# Fitting an antibody Fv to a helical surface of FlbT

The site on the flagellar protein FlbT posed a problem of mixed chemistry. Its helices presented leucine, isoleucine and valine side chains among acidic residues, next to a loop containing two glycines. A binder had to cover nonpolar surface while leaving the nearby carboxylates and peptide groups either solvated or paired.

The target sequence was: MPLMLTLKPGERVILAGAVIKNGPTVSHLQIENQVTLLRQKDILTEIEATTPCKKIYLIVQLMYIGDGLNSELAQVYWDLVRDVLTAAPSTNDLISQISAYILNSSFYPALKVAKKLILYEEELIKHATTLG

The starting Fv was: VH: DVQLQESGPSLVKPSQTLSLTCSVTGDSILSSAWSWIRKFPGNRLEYMGYVRIFDDTGYNPSLKSRISITRDTSKNQYYLDLNSVTTEDTATYYCANNKLDYWGQGTLVTVSA VL: DIVLTQSPATLSVTPGNSVSLSCRASQSVGSELHWYQQKSHESPRLLIKFASTLESGIPSRFSGSGSGTDFTLSINSVETEDFGMYFCQQSYSSPYTFGGGTKLEIK

Folding the sequences together gives this model.
């Protein structure tokens, strides 16, 4: 079934590995086959990845929009996981889910759990700031 | 496939900073770690260090505080800065991916008064 | 730093004969030992990765063996295009290090 994609002026989308920025007017696209898609609201840039859990999200994003897991991305991922688990052991359940999806090459489900990890991190930071 | 190209000055005076650029095409620099290697007169190769996503770096201890490897993702480039050079830093400098299976052509840098 | 010692420093051979080049590590590197060829005025070219895995596009006359501390690069029936420098490199421990090289030259 074709996918209908409506892009606002200037909206970005990652489609089949390409980063596309729409022009000054609304565009309506029909995607006739299944491809990887990541809408602007779900795209994280390196500059925006300011916390350890956002960095995990970006690494999973690179796996999803690119060629999957490779040794370079794996090394960065496991280093980040080690740091996060050391600093916040309560993240273990979410991280274990992300890791399981990555090892099964299910990168979009991994990305969805990585989003939950970001939200959990935000709550941990908010709680710590309130106590200080 | 991935291609790498070094650029920068071929002559640097002692005590100055050696600065080189590596331009990467055929892949995003976010997806890998990127390295600098040099070859001295007499065929000795030295791994200098790498940079990867989030500006995470690893440097050869022999170069310690003299070396800096940085990147600019908007240009798909990464850079070598080597401070306080001496004639002993005269070498051919290569950029490469960190697996060392893709190499630039190399650029000879002479450090001379 | 892990020191890689290559021997011999120079190896003279008549084309058609076979040769073996040695690389010995100062401590175990497991299988994380790689072999490169470098001809005059060229960049290093990866030949063998992880001790014994032939890189894509490399002729099958090249082979690698060993683990731990002792590694060998073998070239069956050397061709004139094979002359040049050969380096081993370890990726087991930071910093990566290279051997001093073996020059393969025509006899």
């Amino acid at each position: 079934m074709p996918l209908m994609l409506t892009l606002k002026p200037g909206e970005r989308v990652i489609l089949a590995g390409a980063v596309i920025k729409n022009g000054p007017t609304v565009s309506h696209l029909q995607i006739e086959n299944q491809v990887t898609l990541l809408r602007q609201k779900d795209i994280l840039t390196e500059i925006e990845a300011t916390t350890p859990c956002k960095k995990i999200y970006l690494i999973v994003q690179l796996m999803y929009i690119g060629d999957g897991l490779n040794s370079e991305l794996a090394q960065v991922y496991w280093d980040l996981v080690r740091d996060v688990l050391t600093a916040a052991p309560s993240t273990n359940d979410l991280i274990s889910q992300i890791s399981a999806y990555i090892l099964n090459s299910s990168f979009y489900p991994a990305l969805k759990v990585a989003k939950k990890l970001i939200l959990y991190e935000e709550e941990l930071i908010k709680h710590a700031t309130t106590l200080g | 496939d991935v291609q790498l190209q070094e650029s920068g000055p071929s002559l640097v005076k002692p005590s100055q900073t050696l600065s080189l650029t590596c331009s990467v095409t055929g892949d995003s620099i976010l997806s890998s770690a990127w390295s600098w290697i040099r070859k001295f007169p007499g065929n000795r190769l030295e791994y200098m260090g790498y940079v990867r996503i989030f500006d995470d770096t690893g440097y050869n201890p022999s170069l310690k505080s003299r070396i800096s490897i940085t990147r600019d993702t908007s240009k798909n480039q990464y850079y070598l800065d080597l401070n306080s050079v001496t004639t002993e830093d005269t070498a051919t400098y290569y950029c490469a991916n960190n697996k060392l299976d893709y190499w630039g052509q190399g650029t000879l840098v002479t450090v001379s008064a | 730093d892990i020191v890689l010692t290559q021997s011999p420093a120079t190896l003279s051979v008549t084309p058609g004969n076979s040769v073996s080049l040695s690389c010995r590590a100062s401590q175990s590197v497991g299988s994380e030992l790689h072999w490169y060829q470098q001809k005059s005025h060229e960049s290093p070219r990866l030949l063998i990765k992880f001790a014994s895995t032939l890189e894509s596009g490399i002729p099958s006359r090249f082979s690698g063996s060993g683990s731990g501390t002792d590694f060998t690069l073998s070239i069956n029936s050397v061709e004139t295009e094979d002359f040049g420098m050969y380096f081993c490199q370890q990726s087991y421990s930071s910093p990566y290090t290279f051997g001093g090289g073996t020059k393969l030259e025509i006899k």

Numbering ran sequentially along each chain rather than by an antibody scheme. Binder residues are labelled VH or VL here, and residues without a chain label belong to FlbT. All structures, and every verdict on whether a replacement helped, hurt or maintained binding, came from computation rather than measurement.

In the starting model, VH made the contacts. VH Ile53 and VH Phe54 of CDR-H2 lay against Leu58, Ile59 and Val76 of the target, while VH Leu30 of CDR-H1 rested on Leu62. Two salt bridges accompanied this patch, one from VH Arg52 to Asp79 and one from the framework residue VH Arg71 to Glu46.

## Polar positions in CDR-H2 and CDR-H3

The first mutant, VH p.Arg52Ser, was computed to be strongly unfavorable relative to the starting design. The arginine had served two purposes, lying along Val76 and pairing its positive charge with Asp79. With serine, the Fv could not be placed reliably on the target. A short, neutral side chain probably could supply neither interaction.

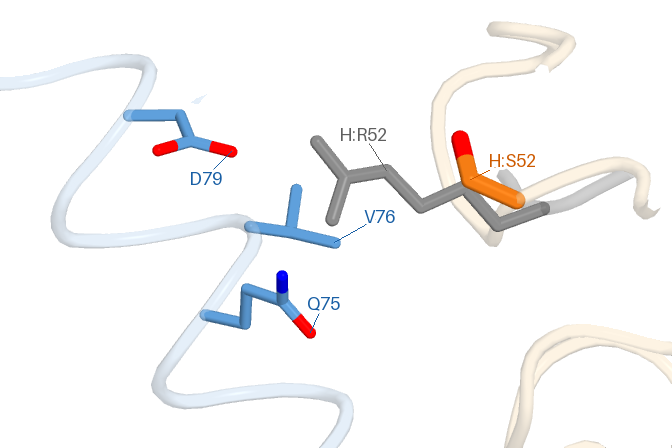
VH p.Arg52Ser is overlaid on the earlier pose, with the old side chain gray, the new one orange, and target Gln75, Val76 and Asp79 blue. Dashes in these pictures mark polar contacts in a single prediction; the discussion ignores those that don't recur across predictions.

VH p.Asp55Asn, also in CDR-H2, was predicted to be tolerated, with no appreciable change from the start. Aspartate had only grazed Glu46, and asparagine did the same. Removing a negative charge near a glutamate might have relieved repulsion, but the two apparently met too little for it to matter. The replacement was not kept.

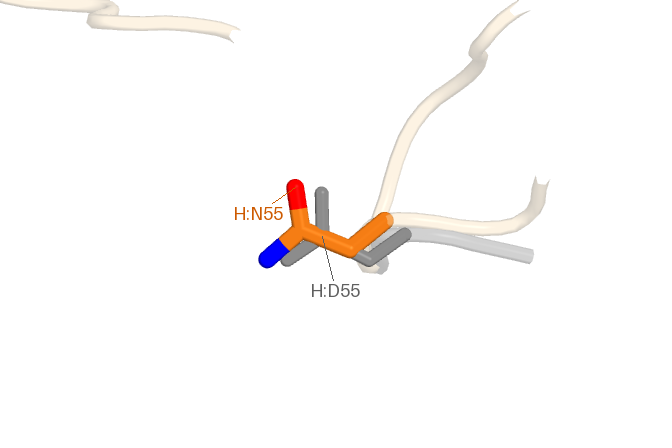
VH p.Asp55Asn is shown with no target residue near enough to be drawn.

With VH p.Asn98Pro in CDR-H3, the modelled interface deteriorated sharply. The asparagine had made only a glancing contact with Glu72, yet the mutant had no convincing binding mode. So small a contact did not explain the loss. Proline restricts the backbone and lacks an amide hydrogen, so it may have disturbed the shape of the loop.

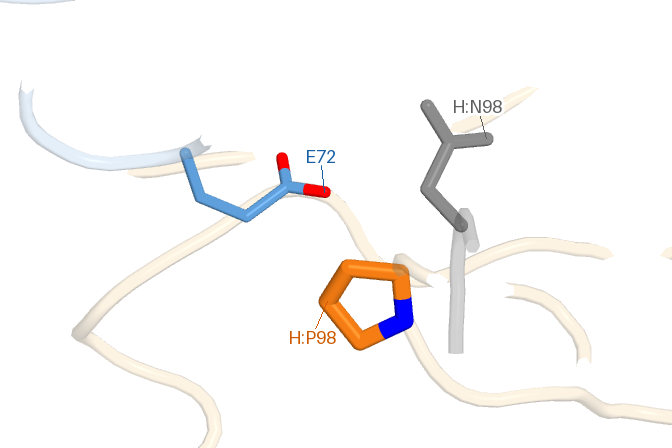
VH p.Asn98Pro is superimposed on the earlier pose beside target Glu72.

## CDR-H2 and the nonpolar helical patch

VH p.Phe54Asp, again made in the starting design, was predicted to be severely damaging. The phenylalanine had nestled among Glu46, Lys55, Leu58, Ile59 and Val76, with its backbone hydrogen-bonded to Glu46. No dependable complex emerged with aspartate, which would have brought a carboxylate against hydrocarbon and close to another acid.

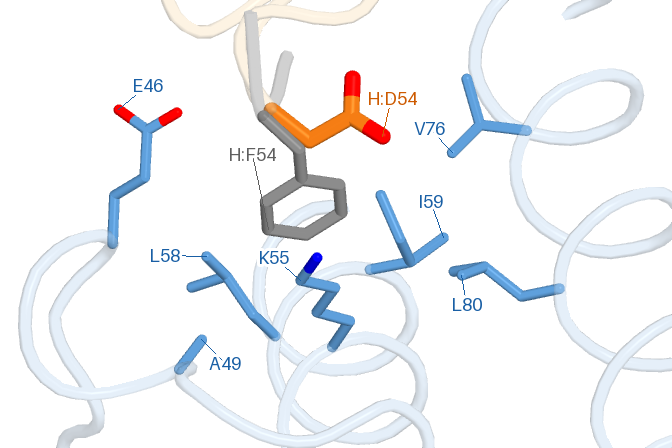
VH p.Phe54Asp is overlaid on the earlier pose among target Glu46, Ala49, Lys55, Leu58, Ile59, Val76 and Leu80.

The next mutant, VH p.Phe54Ala, was computed to be highly unfavorable. Its position on FlbT was uncertain even though no charge had been introduced. Being nonpolar thus seemed insufficient, presumably because a methyl group could not span the surface that the ring had covered.

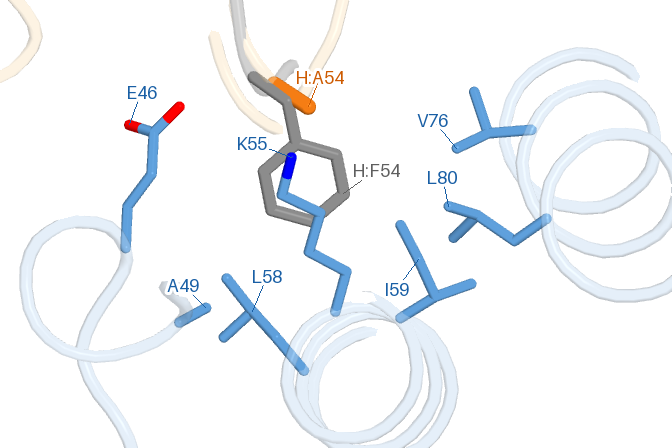
VH p.Phe54Ala is set on the earlier pose with target Glu46, Ala49, Lys55, Leu58, Ile59, Val76 and Leu80.

For VH p.Phe54His, the modelled interface deteriorated greatly. Histidine retained a flat aromatic ring, but no well-defined arrangement replaced the original packing. Imidazole is smaller and more polar than phenyl, and burying its nitrogens against Leu58 and Ile59 was probably costly.

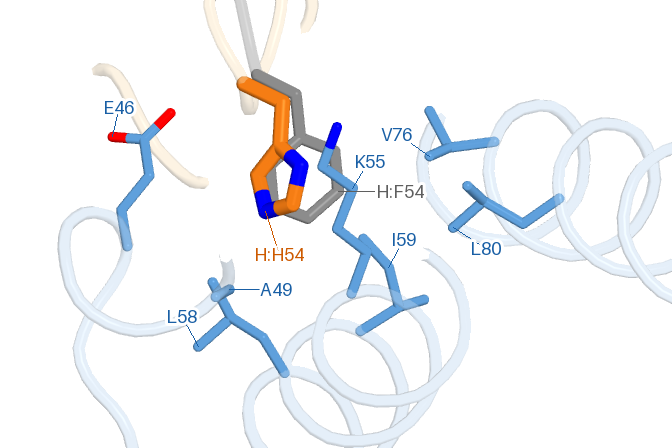
VH p.Phe54His is superimposed on the earlier pose near target Glu46, Ala49, Lys55, Leu58, Ile59, Val76 and Leu80.

VH p.Phe54Gly was predicted to be very damaging, and the Fv found no trustworthy orientation. Glycine could in principle still make the backbone hydrogen bond to Glu46, but it offered nothing to the nonpolar patch and may have loosened the loop. The starting Fv remained the best design so far.

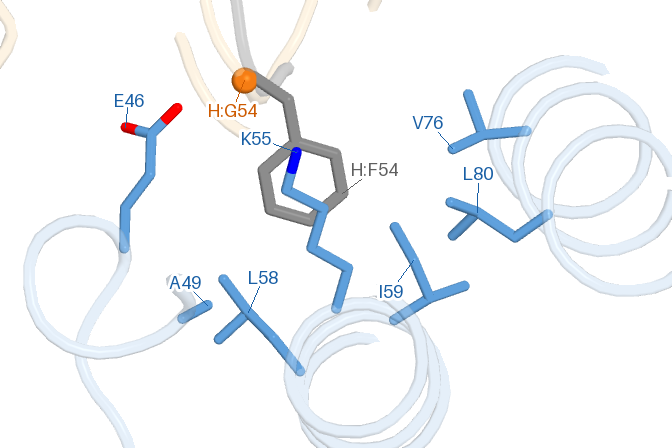
VH p.Phe54Gly is placed on the earlier pose alongside target Glu46, Ala49, Lys55, Leu58, Ile59, Val76 and Leu80.

## CDR-H1, the target loop and Glu72

VH p.Ser32Arg, in CDR-H1, was computed to be favorable. Serine had scarcely reached Glu72, whereas arginine lay against it, and VH Leu30 picked up a contact with Glu46. A longer, positive side chain plausibly suited this acidic neighbor, although the model at this stage showed packing without a salt bridge. This mutant became the best design so far.

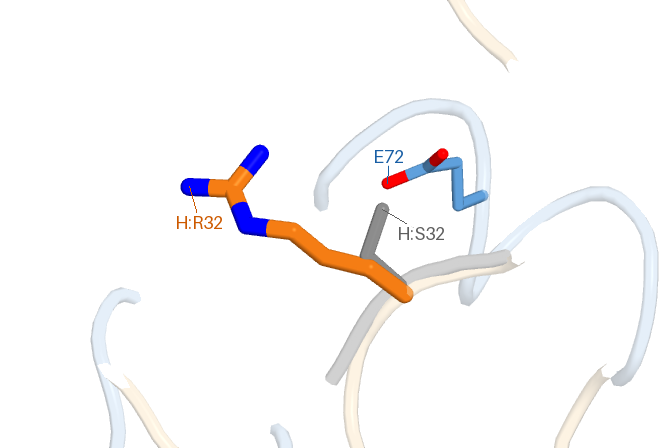
VH p.Ser32Arg is shown next to target Glu72.

On that background, VH p.Ser31Arg and VH p.Asp101Glu were made together, and the modelled interface improved. VH Ser31 had only brushed Asn70, Glu72 and Leu73. The arginine hydrogen-bonded to the backbone of Leu62 and Gly68, lay against Leu62, Gly66, Asp67 and Leu73, and used its own backbone to bond to Asn70. Elsewhere, VH Lys99 gained a backbone hydrogen bond to Glu72, and VH Leu30 lost its contact with Glu46.

Guanidinium is well suited to donating hydrogen bonds to exposed carbonyls, and VH position 101 in CDR-H3 had no persistent target contact with either side chain. The arginine was therefore the likelier contributor, but neither replacement was tested alone. Both were carried forward.

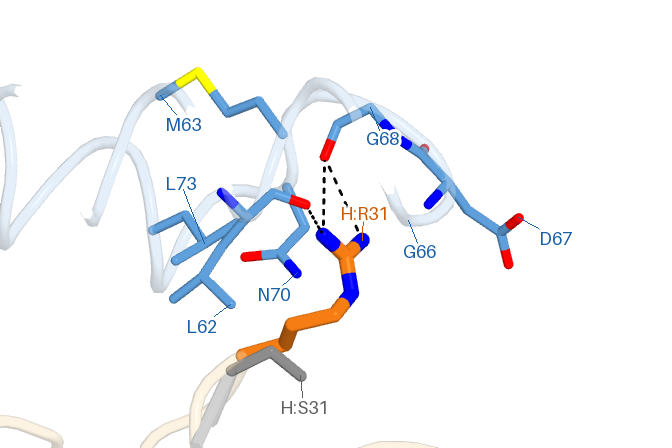
VH p.Ser31Arg is shown with target Leu62, Met63, Gly66, Asp67, Gly68, Asn70 and Leu73.

## Around Leu62, Glu72 and Asp79

The combination of VH p.Leu30Tyr and VH p.Arg52Met was computed to be strongly unfavorable against the best design so far. Tyrosine still touched Leu62, and methionine lay against Glu72, Leu73 and Val76, but the salt bridge to Asp79 was gone and the Fv shifted. VH Arg31 lost its hydrogen bond to Leu62 and its contacts with Gly66 and Asp67.

New hydrogen bonds from VH Arg31 to the Gly17 backbone and from VH Asn98 to Glu72 did not compensate, nor did a contact between VH Ile53 and Glu46. Loss of the salt bridge was a plausible cause, consistent with the earlier serine mutant, though the bulkier tyrosine could also have moved the Fv. Neither replacement was kept.

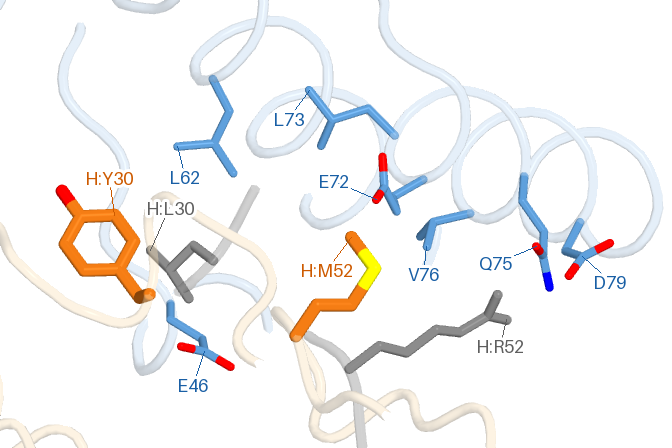
VH p.Leu30Tyr and VH p.Arg52Met appear with target Glu46, Leu62, Glu72, Leu73, Gln75, Val76 and Asp79.

VH p.Lys99Ala, in CDR-H3, was predicted to be advantageous. Lysine had touched Glu72 and hydrogen-bonded to it through the backbone, without forming a salt bridge, and alanine preserved both interactions. VH Asn97 now also packed against Glu72 and VH Ile53 against Glu46, while VH Arg31 let go of Leu73. Trimming a long, flexible side chain may have allowed its neighbors to settle closer. The alanine joined the best design so far.

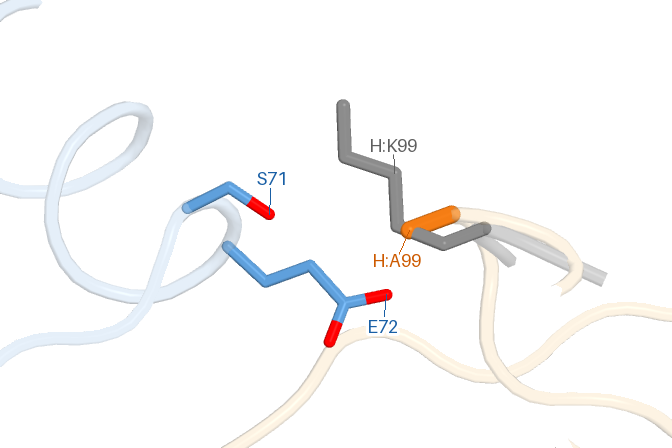
VH p.Lys99Ala is shown beside target Ser71 and Glu72.

## The helical patch and its polar rim

In this background, VH p.Phe54Arg was predicted to be severely damaging. The phenylalanine had still been seated against Glu46, Lys55, Leu58 and Ile59, whereas the mutant gave no reliable complex. Arginine offered bulk and a possible partner for Glu46, but its charge was probably ill suited to the aliphatic residues and to nearby Lys55.

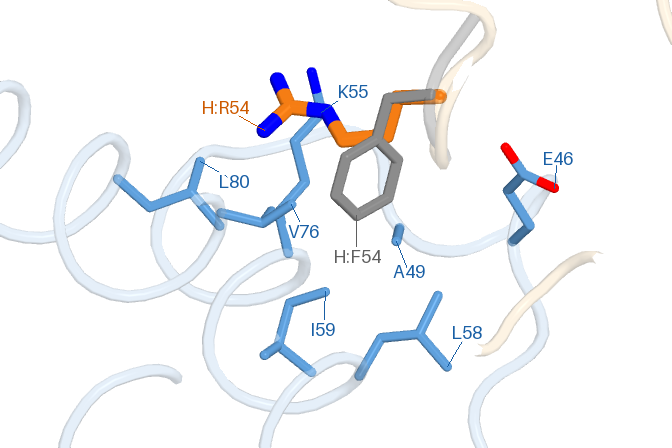
VH p.Phe54Arg is overlaid on the earlier pose among target Glu46, Ala49, Lys55, Leu58, Ile59, Val76 and Leu80.

The CDR-H1 replacement VH p.Leu30Arg was computed to be roughly neutral. Arginine rested on Leu62 as leucine had, although VH Ile53 lost contact with Leu58. Its methylene groups may have stood in for leucine while the charged end stayed in solvent. With no clear gain, leucine was retained.

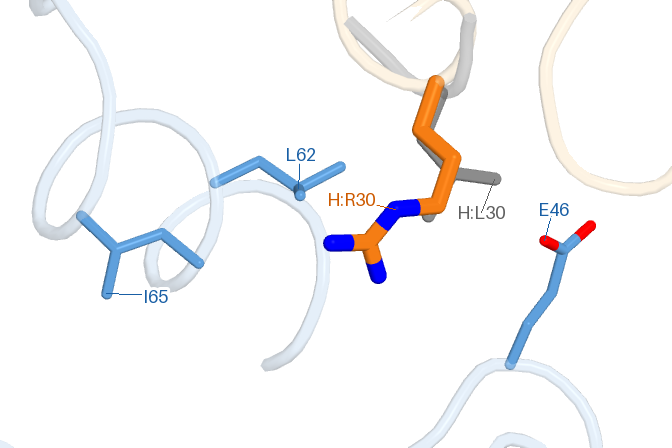
VH p.Leu30Arg is shown with target Glu46, Leu62 and Ile65.

When VH p.Arg31Ala was combined with VH p.Arg52Lys, the modelled interface deteriorated markedly. Alanine kept the backbone hydrogen bond to Asn70 but gave up the hold on Leu62, Gly66, Asp67 and Gly68. Lysine still touched Val76 yet made no salt bridge with Asp79, suggesting that positive charge alone did not reproduce the reach and geometry of arginine. At Glu72, a backbone hydrogen bond from VH Ala33 appeared and one from VH Asn98 disappeared. The damage could not be apportioned between the replacements, and both were discarded.

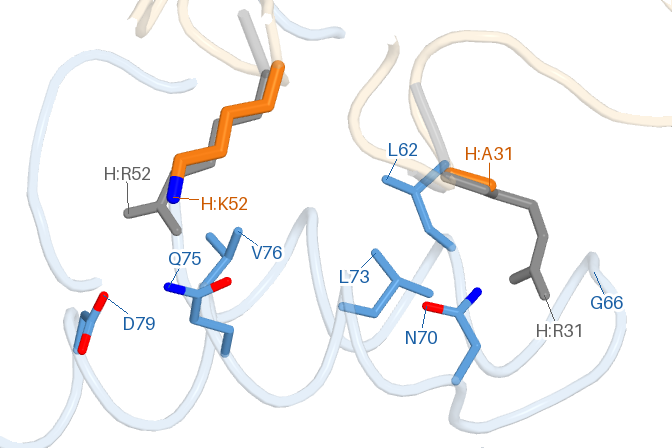
VH p.Arg31Ala and VH p.Arg52Lys appear with target Leu62, Gly66, Asn70, Leu73, Gln75, Val76 and Asp79.

A mutant carrying VH p.Phe54Ile in CDR-H2 and VH p.Asn97Gln in CDR-H3 was computed to be highly unfavorable. The phenylalanine had covered the nonpolar patch, and the asparagine had both touched and hydrogen-bonded to Glu72. The mutant could not be positioned with any certainty. Branched isoleucine may have fitted poorly in place of a flat ring, or the longer glutamine may have misplaced its amide, but these effects were not separated.

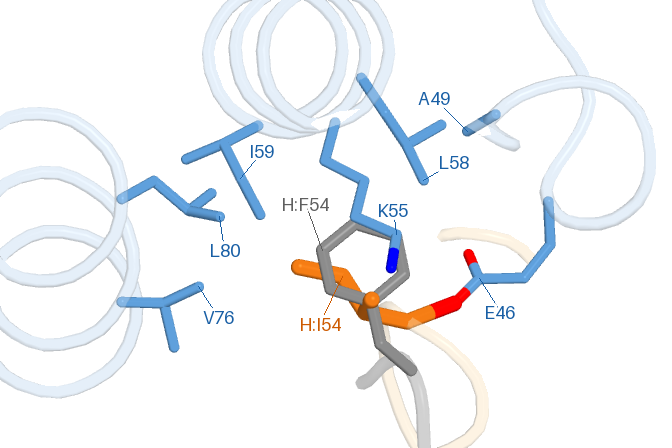
VH p.Phe54Ile is shown among target Glu46, Ala49, Lys55, Leu58, Ile59, Val76 and Leu80.

## The interface as a whole

The best design overall carried VH p.Ser31Arg, VH p.Ser32Arg, VH p.Lys99Ala and VH p.Asp101Glu, with VL unchanged. Together these were computed to be strongly favorable relative to the start, and the interface was predicted with confidence. In this model VH Arg32 also formed a salt bridge with Glu72 and touched Asn70.

Its sequence was: VH: DVQLQESGPSLVKPSQTLSLTCSVTGDSILRRAWSWIRKFPGNRLEYMGYVRIFDDTGYNPSLKSRISITRDTSKNQYYLDLNSVTTEDTATYYCANNALEYWGQGTLVTVSA VL: DIVLTQSPATLSVTPGNSVSLSCRASQSVGSELHWYQQKSHESPRLLIKFASTLESGIPSRFSGSGSGTDFTLSINSVETEDFGMYFCQQSYSSPYTFGGGTKLEIK

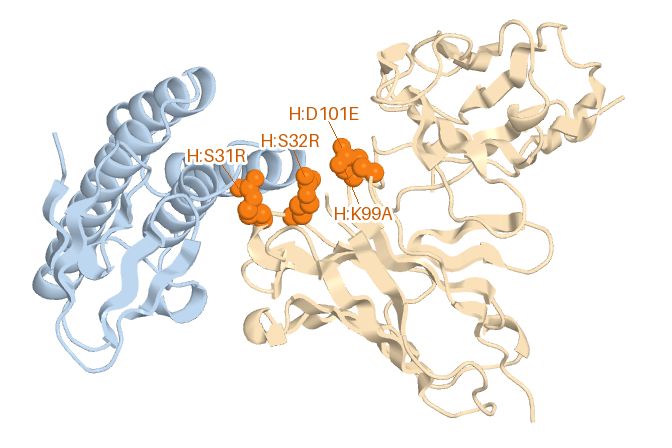
The whole final complex shows FlbT in pale blue and the Fv in pale orange, with side chains that differ from the start as orange spheres.

The predictions favored a nonpolar center, with VH Phe54 and VH Ile53 over Leu58 and Ile59, surrounded by arginines. VH Arg52 paired with Asp79, VH Arg32 with Glu72 and the untested VH Arg71 with Glu46, while VH Arg31 reached the backbone of the target loop. CDR-H3 met Glu72 through VH Asn97 and backbone hydrogen bonds, with alanine preferred to lysine at VH position 99. Either leucine or arginine served against Leu62 at VH position 30.

The predictions argued against small, polar or charged residues at VH position 54, against giving up the salt bridge from VH Arg52, and against proline at VH position 98. Despite the acidity of the site, they favored positive charge only where the side chain could reach a carboxylate or backbone carbonyl without displacing the nonpolar center.